Tuning a minibinder against an AlkX regulator domain

The target is the HTH-type transcriptional regulator AlkX C-terminal Actinobacteria domain-containing protein from Nocardioides albidus.

Target sequence: MLVGHADDPRTGLEEGLRLFLETAAEDPLIGRVRSGDAHHDLVRIVTTDAAPLLVRVAEHLETAATAAWPHVDPATRGELARVLARLAVGYVTMPPEYDDSPAAIAAGLSVLLAPR

Starting binder: MSEKEKFEEFLEEFGKEILKDLEKAEELIDKYEDEDLLDIKIILFDFLSIFGIAFYHFAIVSNGADEKDFEKLEEIKKRREKFVKKYLEKKEQ

Modelled complex:
Amino acid sequence: MLVGHADDPRTGLEEGLRLFLETAAEDPLIGRVRSGDAHHDLVRIVTTDAAPLLVRVAEHLETAATAAWPHVDPATRGELARVLARLAVGYVTMPPEYDDSPAAIAAGLSVLLAPR
Amino acid sequence: MSEKEKFEEFLEEFGKEILKDLEKAEELIDKYEDEDLLDIKIILFDFLSIFGIAFYHFAIVSNGADEKDFEKLEEIKKRREKFVKKYLEKKEQ
Repeated sequence: MLVGHADDPRTGLEEGLRLFLETAAEDPLIGRVRSGDAHHDLVRIVTTDAAPLLVRVAEHLETAATAAWPHVDPATRGELARVLARLAVGYVTMPPEYDDSPAAIAAGLSVLLAPR
Repeated sequence: MSEKEKFEEFLEEFGKEILKDLEKAEELIDKYEDEDLLDIKIILFDFLSIFGIAFYHFAIVSNGADEKDFEKLEEIKKRREKFVKKYLEKKEQ
């Protein structure tokens, strides 16, 4: 069964990251987080009180990664999922410091993080 | 059960979780207007839905999904857009 390579798991990661970053950048609710007084409370809540949330996200990402990269060690897939979840939170709560577009960030991250 | 059937089952469960997050956010919009932390709770569910949509897309592309899977993703995206519009309309009142 060639489930994990039906098309391109690295491309899937890149497209998913791009969709996430583009949607967040254009989202008016997230925009209130980035620009308003609520930003500090949300960052604190996401980093300290959202741990169960990040665990859920990482578990789902790990399940998808298991299907995409069945040859990669399970511990490595779990670490990847947790890193991705945290990076996504960081990019949503703190705008990029450079002129990188969502597409460029997604491409770079997919190259750096997708297992071979 | 085949690997394809397992994948579709995962997508169905995951899509349901995204929709549940959006439903909870909509309930908060309807129920509470001026609670100090309510906006933050609504925004957290919005954040979760954006994560969910992105991971759904990742899973579809990574696993050779067919057109019906992309159609379901678009349905979820439209539901999120409806929720966002509802929130913005409420805040304008």

All structures and outcomes here are computed predictions, with no experiment to confirm them.

1. Q: What do Arg80Asn and Tyr87Trp do in the binder's third helix? Arg80 forms a salt bridge with target Asp27, while Tyr87 rests on target Leu29 and hydrogen-bonds to target Arg32. A: The mutant ranks worse, so the starting design remains the running best. Trp87 keeps the Leu29 contact without the hydrogen bond, and Asn80 holds on to nothing. Either lost polar link could explain the drop.

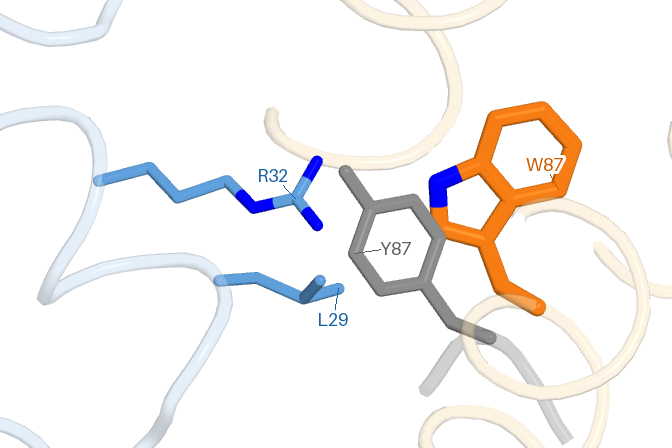
Tyr87Trp beside target Leu29 and Arg32, with the old side chain in gray, the new one in orange and target residues in blue. The close-ups each come from a single predicted structure, whose polar contacts are dashed; a bond that most other predictions lack is treated as absent in the text.

2. Q: How do Asp21Gln and Asp46Asn fare? Asp21, in the binder's first helix, pairs with target Arg56. Asp46, in the second, touches target Leu29 and sits near the like-charged target Asp27. A: Predicted affinity rises, and both replacements carry forward. Gln21 gives up the salt bridge, but Asn46 hydrogen-bonds to Asp27 while staying against Leu29. Turning repulsion into a hydrogen bond is the likely benefit, though the pair is not tested separately.

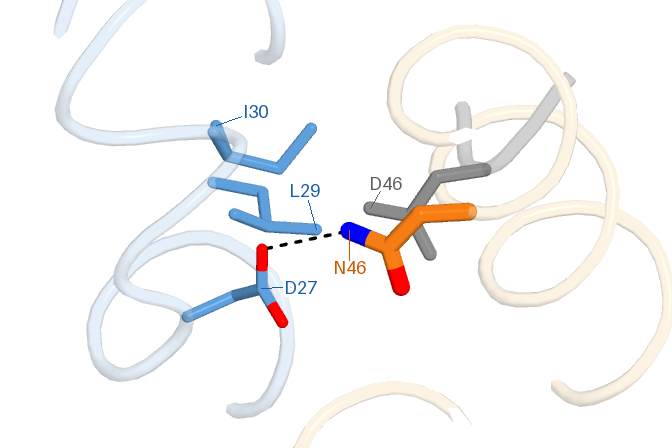
Asp46Asn with target Asp27, Leu29 and Ile30.

3. Q: What about Asn63Leu with Lys77Leu? Asn63, at the end of the binder's second helix, grazes target Asp7 and Ala67, and Lys77, in the third, lies against target Leu19. A: The predicted loss is large, and the pair is dropped. The mutant cannot be placed reliably on the target, so there are no contacts to show which replacement is responsible.

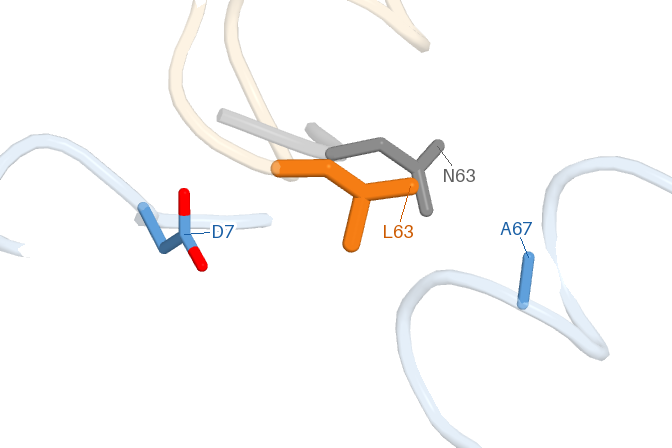
Asn63Leu near target Asp7 and Ala67.

4. Q: What follows from Glu3Arg and Ile50His? Glu3, near the binder's N-terminus, touches target Thr66. Ile50, midway along the second helix, nestles among target Phe20, Thr23, Asp27 and Ile30. A: This mutant underperforms badly in silico. His50 hydrogen-bonds to Thr23 but leaves Asp27, Arg3 reaches target Pro70, and binder Phe7 loses target Thr63 and Ala64. A polar ring may suit this largely greasy site poorly, although the disturbed first helix could matter too.

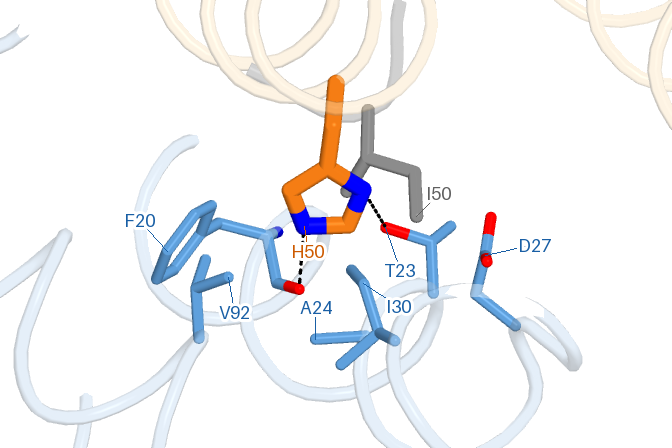
Ile50His among target Phe20, Thr23, Ala24, Asp27, Ile30 and Val92.

5. Q: What happens with Ile43Phe and Gly52Phe, both in the binder's second helix? Ile43 touches target Leu42, and Gly52 has no lasting contact. A: The ranking is essentially unchanged, and neither is kept. Phe43 spreads across target Leu29, Ile30, Val33, Leu42 and Val46, while Phe52 meets target His60. Binder Ile40 and Val84 lose contacts elsewhere, which may offset the extra packing.

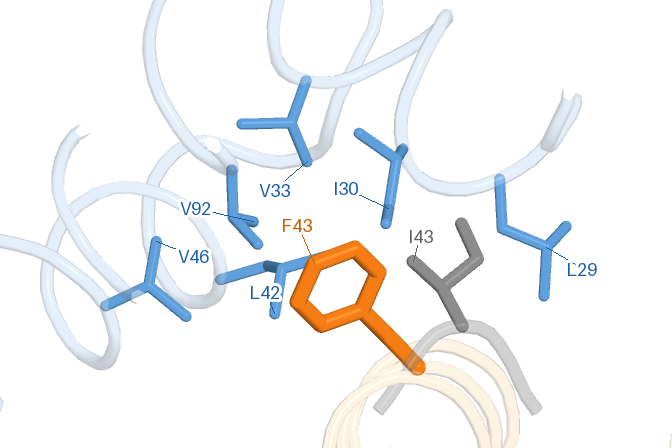
Ile43Phe with target Leu29, Ile30, Val33, Leu42, Val46 and Val92.

6. Q: What does the hydroxyl of Phe10Tyr change? Phe10, in the binder's first helix, lies against target His60 and Thr63. A: The replacement is predicted to stabilize the complex and joins the running best. Tyr10 stays on Thr63 and hydrogen-bonds to His60, and binder Asp39 regains a salt bridge with target Arg32. Tyrosine probably suits this spot because it preserves the ring while offering a polar neighbor a partner.

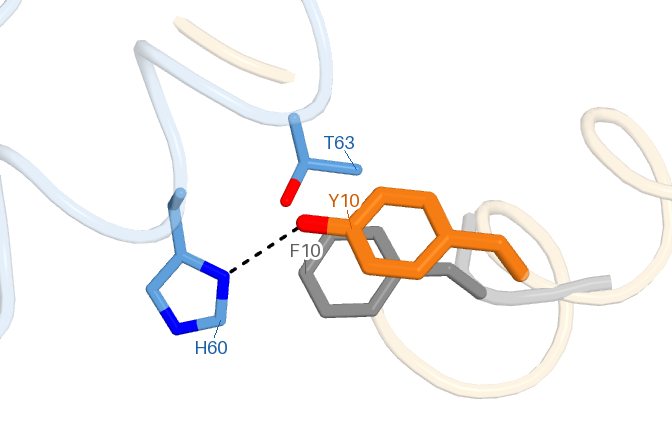
Phe10Tyr beside target His60 and Thr63.

7. Q: How do Glu3Arg and Gly52Phe behave together? Neither Glu3 nor Gly52 steadily touches the target in the running best. A: Predicted affinity falls sharply. Arg3 reaches target Pro70 and Phe52 leans on target Arg56 and His60, but binder Phe51 loses His60 and the bridge from binder Asp39 to target Arg32 disappears. The added bulk may unsettle existing contacts, with neither replacement singled out.

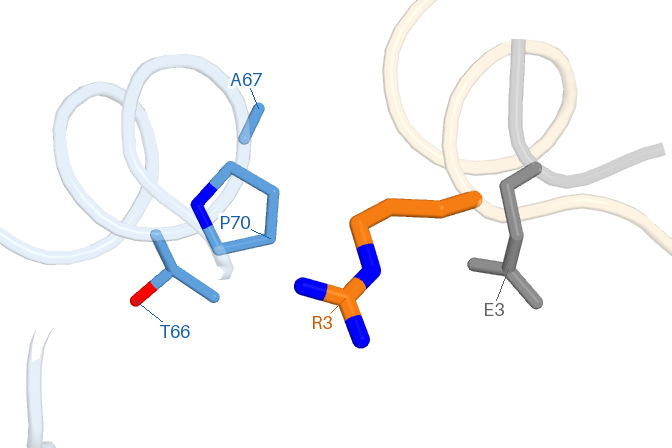
Glu3Arg near target Thr66, Ala67 and Pro70.

8. Q: What is the effect of Asp39Ala and Ala54Ser in the binder's second helix? Asp39 bridges to target Arg32, and Ala54 sits against target Phe20. A: The result is a predicted loss, so the running best stands. Ser54 stays on Phe20 and adds a hydrogen bond to its backbone, while Ala39 has no stable partner. The missing salt bridge could be the cost, as could placing a hydroxyl against a nonpolar surface.

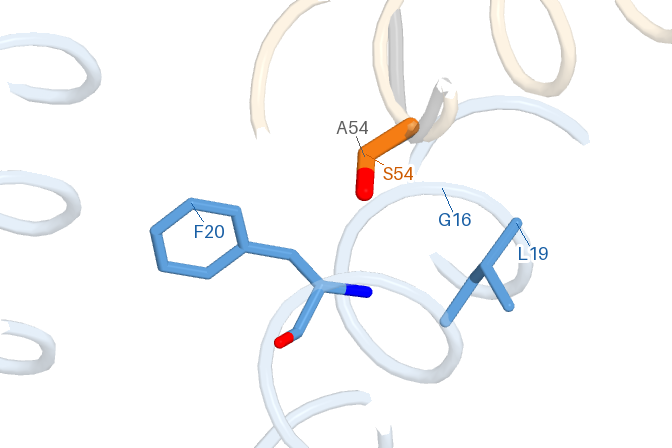
Ala54Ser with target Gly16, Leu19 and Phe20.

9. Q: How does the binder respond to Phe58Tyr and Ser62Tyr, late in its second helix? Phe58 fits among target Gly12, Leu13, Ala64 and Trp69, and Ser62 touches target Pro9. A: The mutant ranks far worse and is set aside. No dependable bound arrangement emerges. A buried hydroxyl at 58 or crowding at 62 is plausible, but there are no contacts to check either idea against.

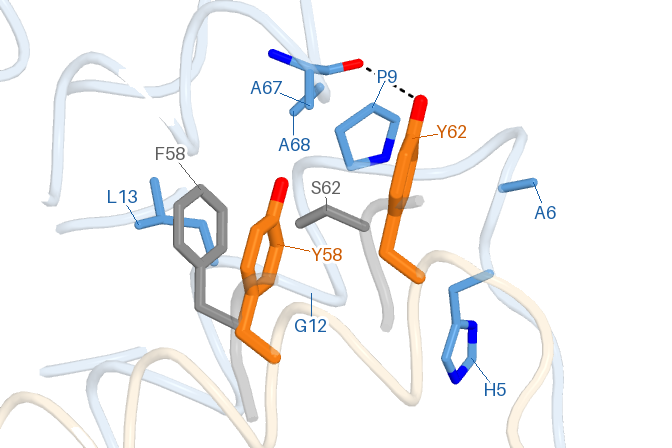
Phe58Tyr and Ser62Tyr with target His5, Ala6, Pro9, Gly12, Leu13, Ala67 and Ala68.

10. Q: Where do Phe51Gln and Lys77Arg lead? Binder Phe51, in the second helix, covers target Val57, His60 and Leu61, while binder Lys77 touches target Leu19. A: The pair underperforms the running best in silico. Gln51 retains only Val57, Arg77 just brushes Leu19, and binder Tyr10 loses its hydrogen bond to His60. Removing an aromatic ring from a mostly hydrophobic patch seems the likelier cause, though Arg77 may contribute.

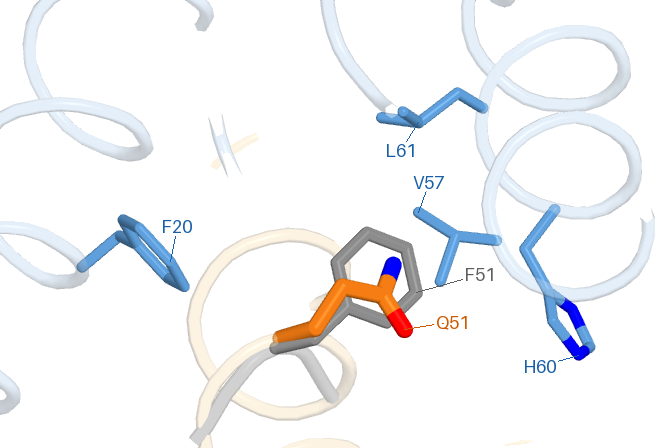
Phe51Gln with target Phe20, Val57, His60 and Leu61.

11. Q: What does Phe58Leu do by itself? Binder Phe58 occupies the pocket lined by target Gly12, Leu13, Ala64 and Trp69. A: It is predicted to destabilize the complex greatly. Leu58 still touches Gly12 and Leu13 but no longer reaches Ala64 or Trp69, and the bond from binder Tyr10 to target His60 goes too. Being hydrophobic is apparently not enough here: the pocket seems to need phenylalanine's size and flat shape.

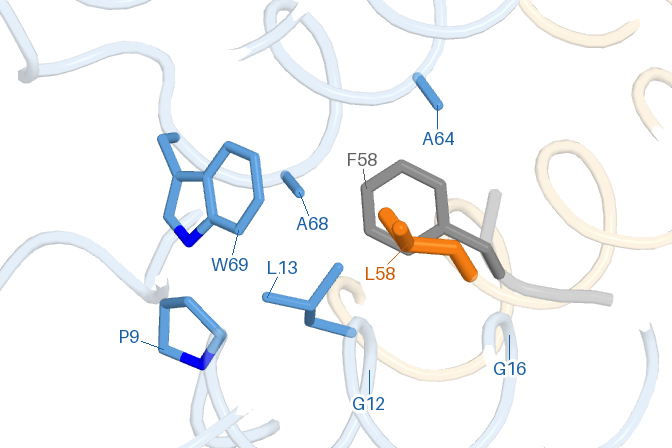
Phe58Leu with target Pro9, Gly12, Leu13, Gly16, Ala64, Ala68 and Trp69.

12. Q: And Ile50Val with Val84Ser? Binder Ile50 contacts target Phe20, Thr23, Asp27 and Ile30, while Val84, in the binder's third helix, rests on target Leu29. A: Predicted affinity falls a long way. Val50 no longer reaches Asp27, Ser84 only skims Asp27 and Leu29, and binder Phe47 slips off Phe20. Both replacements remove nonpolar surface, so looser packing is a reasonable reading, without saying which matters more.

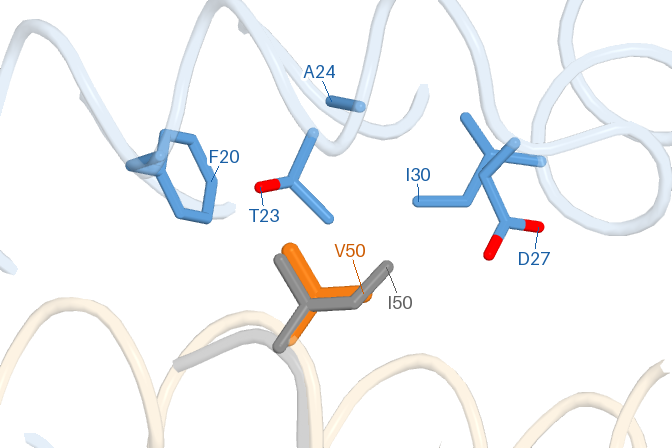
Ile50Val among target Phe20, Thr23, Ala24, Asp27 and Ile30.

13. Q: What does Glu3Arg do alone? Binder Glu3 still has no regular partner on the target. A: The mutant ranks worse, and Glu3 stays. Arg3 again touches target Pro70, which does not explain the decline. The replacement may therefore account for part of the losses in mutants 4 and 7, both of which fell further.

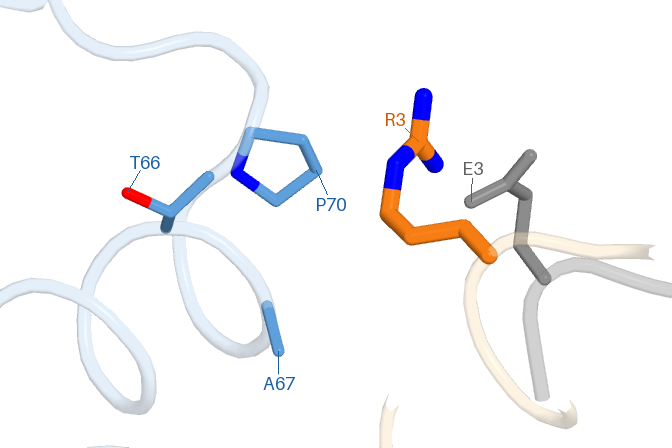
Glu3Arg beside target Thr66, Ala67 and Pro70.

14. Q: What comes of Leu44Tyr and Phe47Asn in the binder's second helix? Leu44 lies on target Leu42 and Ile45, and Phe47 sits among target Phe20, Leu53, Val89 and Val92. A: A large predicted loss rules the pair out. The mutant finds no convincing position on the target. Asparagine would leave a hydrophobic pocket underfilled and tyrosine might crowd its neighbors, but both explanations are inferences from the running best's structure.

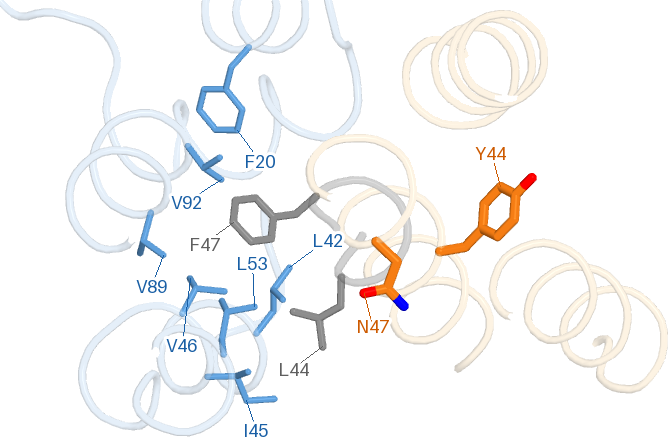
Phe47Asn and Leu44Tyr, overlaid on the earlier design's pose, with target Phe20, Leu42, Ile45, Val46, Leu53, Val89 and Val92.

15. Q: How do Phe45Lys and Leu88Glu compare with the running best? Phe45, in the binder's second helix, makes no consistent target contact. Leu88, in the third, touches target Pro28 and Leu29. A: The mutant outperforms it in silico, and both replacements are kept. Lys45 also stays clear of the target, and Glu88 touches only Pro28. The contacts do not account for the gain; charged side chains may simply suit these peripheral positions better.

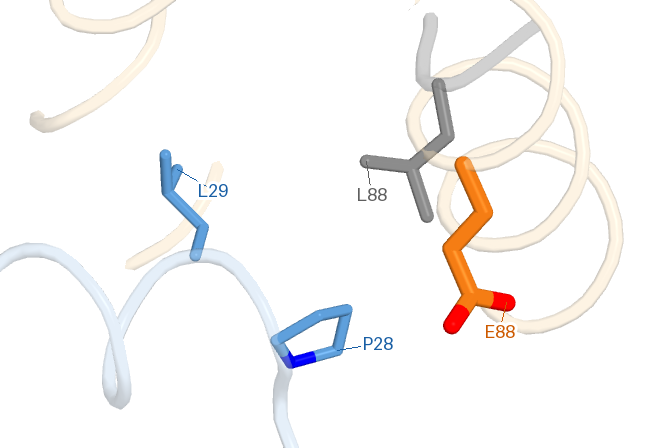
Leu88Glu beside target Pro28 and Leu29.

16. Q: What does Asn63Leu do without Lys77Leu? Binder Asn63 makes only glancing contact with target Asp7 and Ala67. A: It brings a predicted gain and enters the running best. Leu63 settles on target Ala67 and Ala68, a small nonpolar patch that likely suits leucine, and binder Glu17 forms a salt bridge with target Arg56. This casts suspicion on Lys77Leu or the combination in mutant 3, although the surrounding sequence has changed since then.

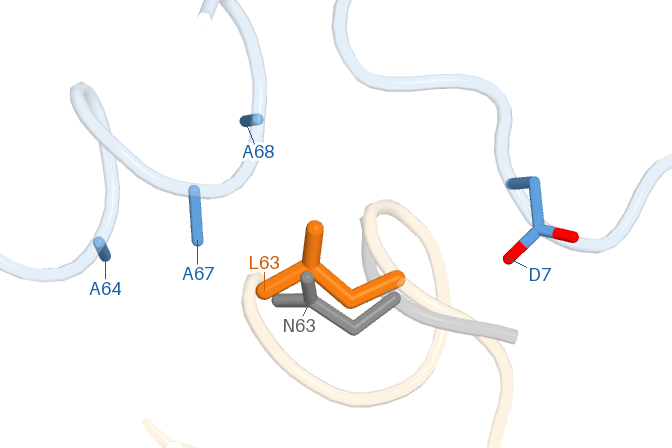
Asn63Leu with target Asp7, Ala64, Ala67 and Ala68.

17. Q: What happens when Glu88Asp shortens the side chain but preserves its charge? Binder Glu88 rests against target Pro28. A: Predicted affinity falls, so glutamate remains. Asp88 still touches Pro28, but binder Asp36 loses its salt bridge with target Arg32. Aspartate is less favorable in helices than glutamate or leucine, which might subtly shift this end of the binder.

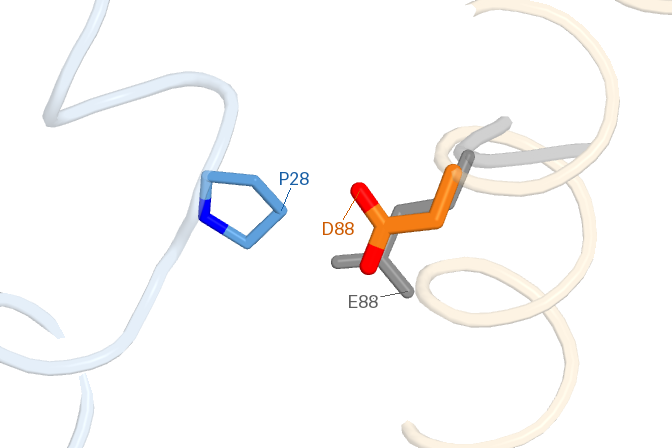
Glu88Asp beside target Pro28.

18. Q: How does Phe7Tyr play out in the binder's first helix? Phe7 lies across target Thr63, Ala64 and Ala67. A: This mutant ranks much worse and is discarded. Tyr7 touches the same residues without gaining a hydrogen bond. Binder Tyr87 picks one up with target Arg32, but the salt bridges from binder Glu17 and Asp36 vanish. Unlike at position 10, the hydroxyl seems to lack a partner and may nudge the binder out of place.

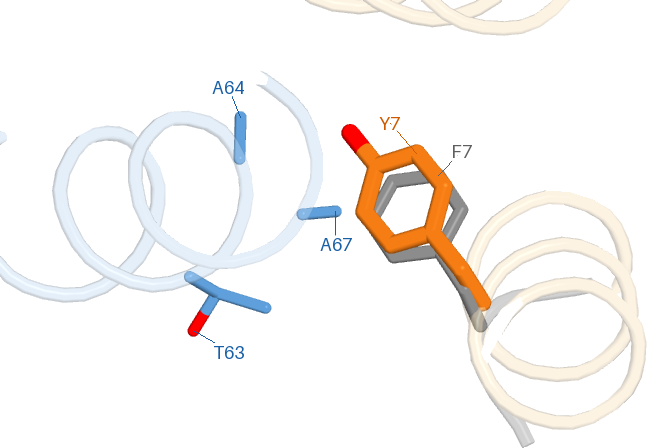
Phe7Tyr with target Thr63, Ala64 and Ala67.

19. Q: What about Phe55Tyr, in the binder's second helix? Phe55 contacts target His60, Leu61 and Ala64. A: Predicted affinity holds about level, and the replacement is not adopted. Tyr55 keeps those contacts and hydrogen-bonds to the His60 backbone, while binder Ile50 loses target Ala24 and Ile30 and binder Val61 loses a backbone bond to target Asp8. The changes may roughly cancel.

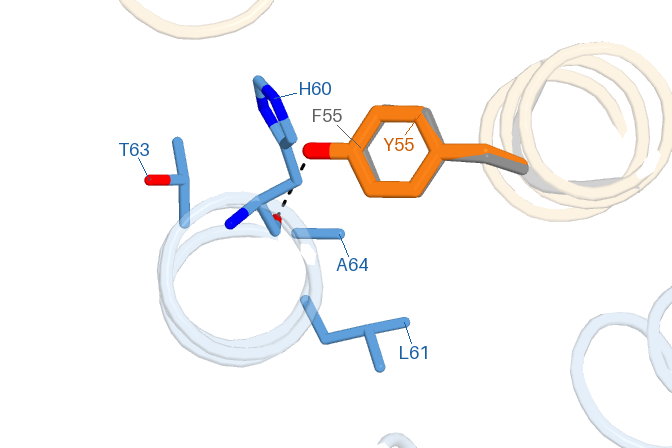
Phe55Tyr with target His60, Leu61, Thr63 and Ala64.

The best design overall is mutant 16, which carries Phe10Tyr, Asp21Gln, Phe45Lys, Asp46Asn, Asn63Leu and Leu88Glu. It ranks far better than the start, and its interface is predicted with confidence.

Final binder: MSEKEKFEEYLEEFGKEILKQLEKAEELIDKYEDEDLLDIKIILKNFLSIFGIAFYHFAIVSLGADEKDFEKLEEIKKRREKFVKKYEEKKEQ

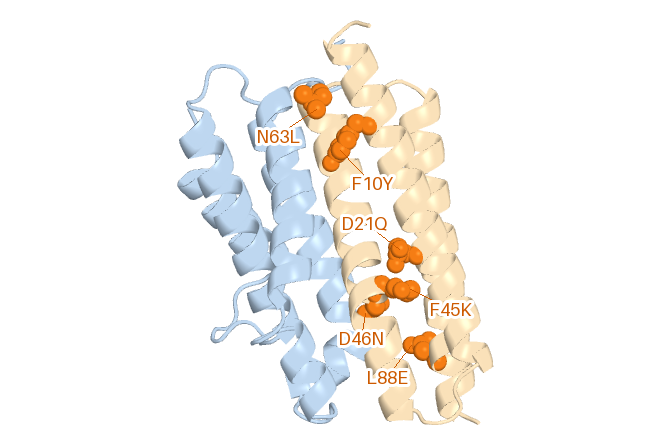
The final complex, with the target in pale blue, the binder in pale orange and side chains that differ from the start as orange spheres.

What does this target want from a binder? The predictions favor a hydrophobic face along the second helix. The clearest case is phenylalanine at binder position 58, reaching target Ala64 and Trp69. Leu44, Phe47, Ile50 and Phe51 also appear worth preserving, though each was changed only alongside another residue. Position 55 accepts phenylalanine or tyrosine. At the edge of this face, Phe7 and Leu63 cover the alanine-rich patch around target Ala67.

Polar groups are favored where they have a partner: binder Tyr10 with target His60, neutral Asn46 and positive Arg80 with target Asp27, and Asp36 and Asp39 with target Arg32. Glutamate is preferred over aspartate at 88. The predictions argue against shrinking the core side chains or making them polar, and against an acid next to target Asp27, tyrosine at 7 or arginine at 3. Extra bulk at 43 and 52 brings more contacts but no predicted gain.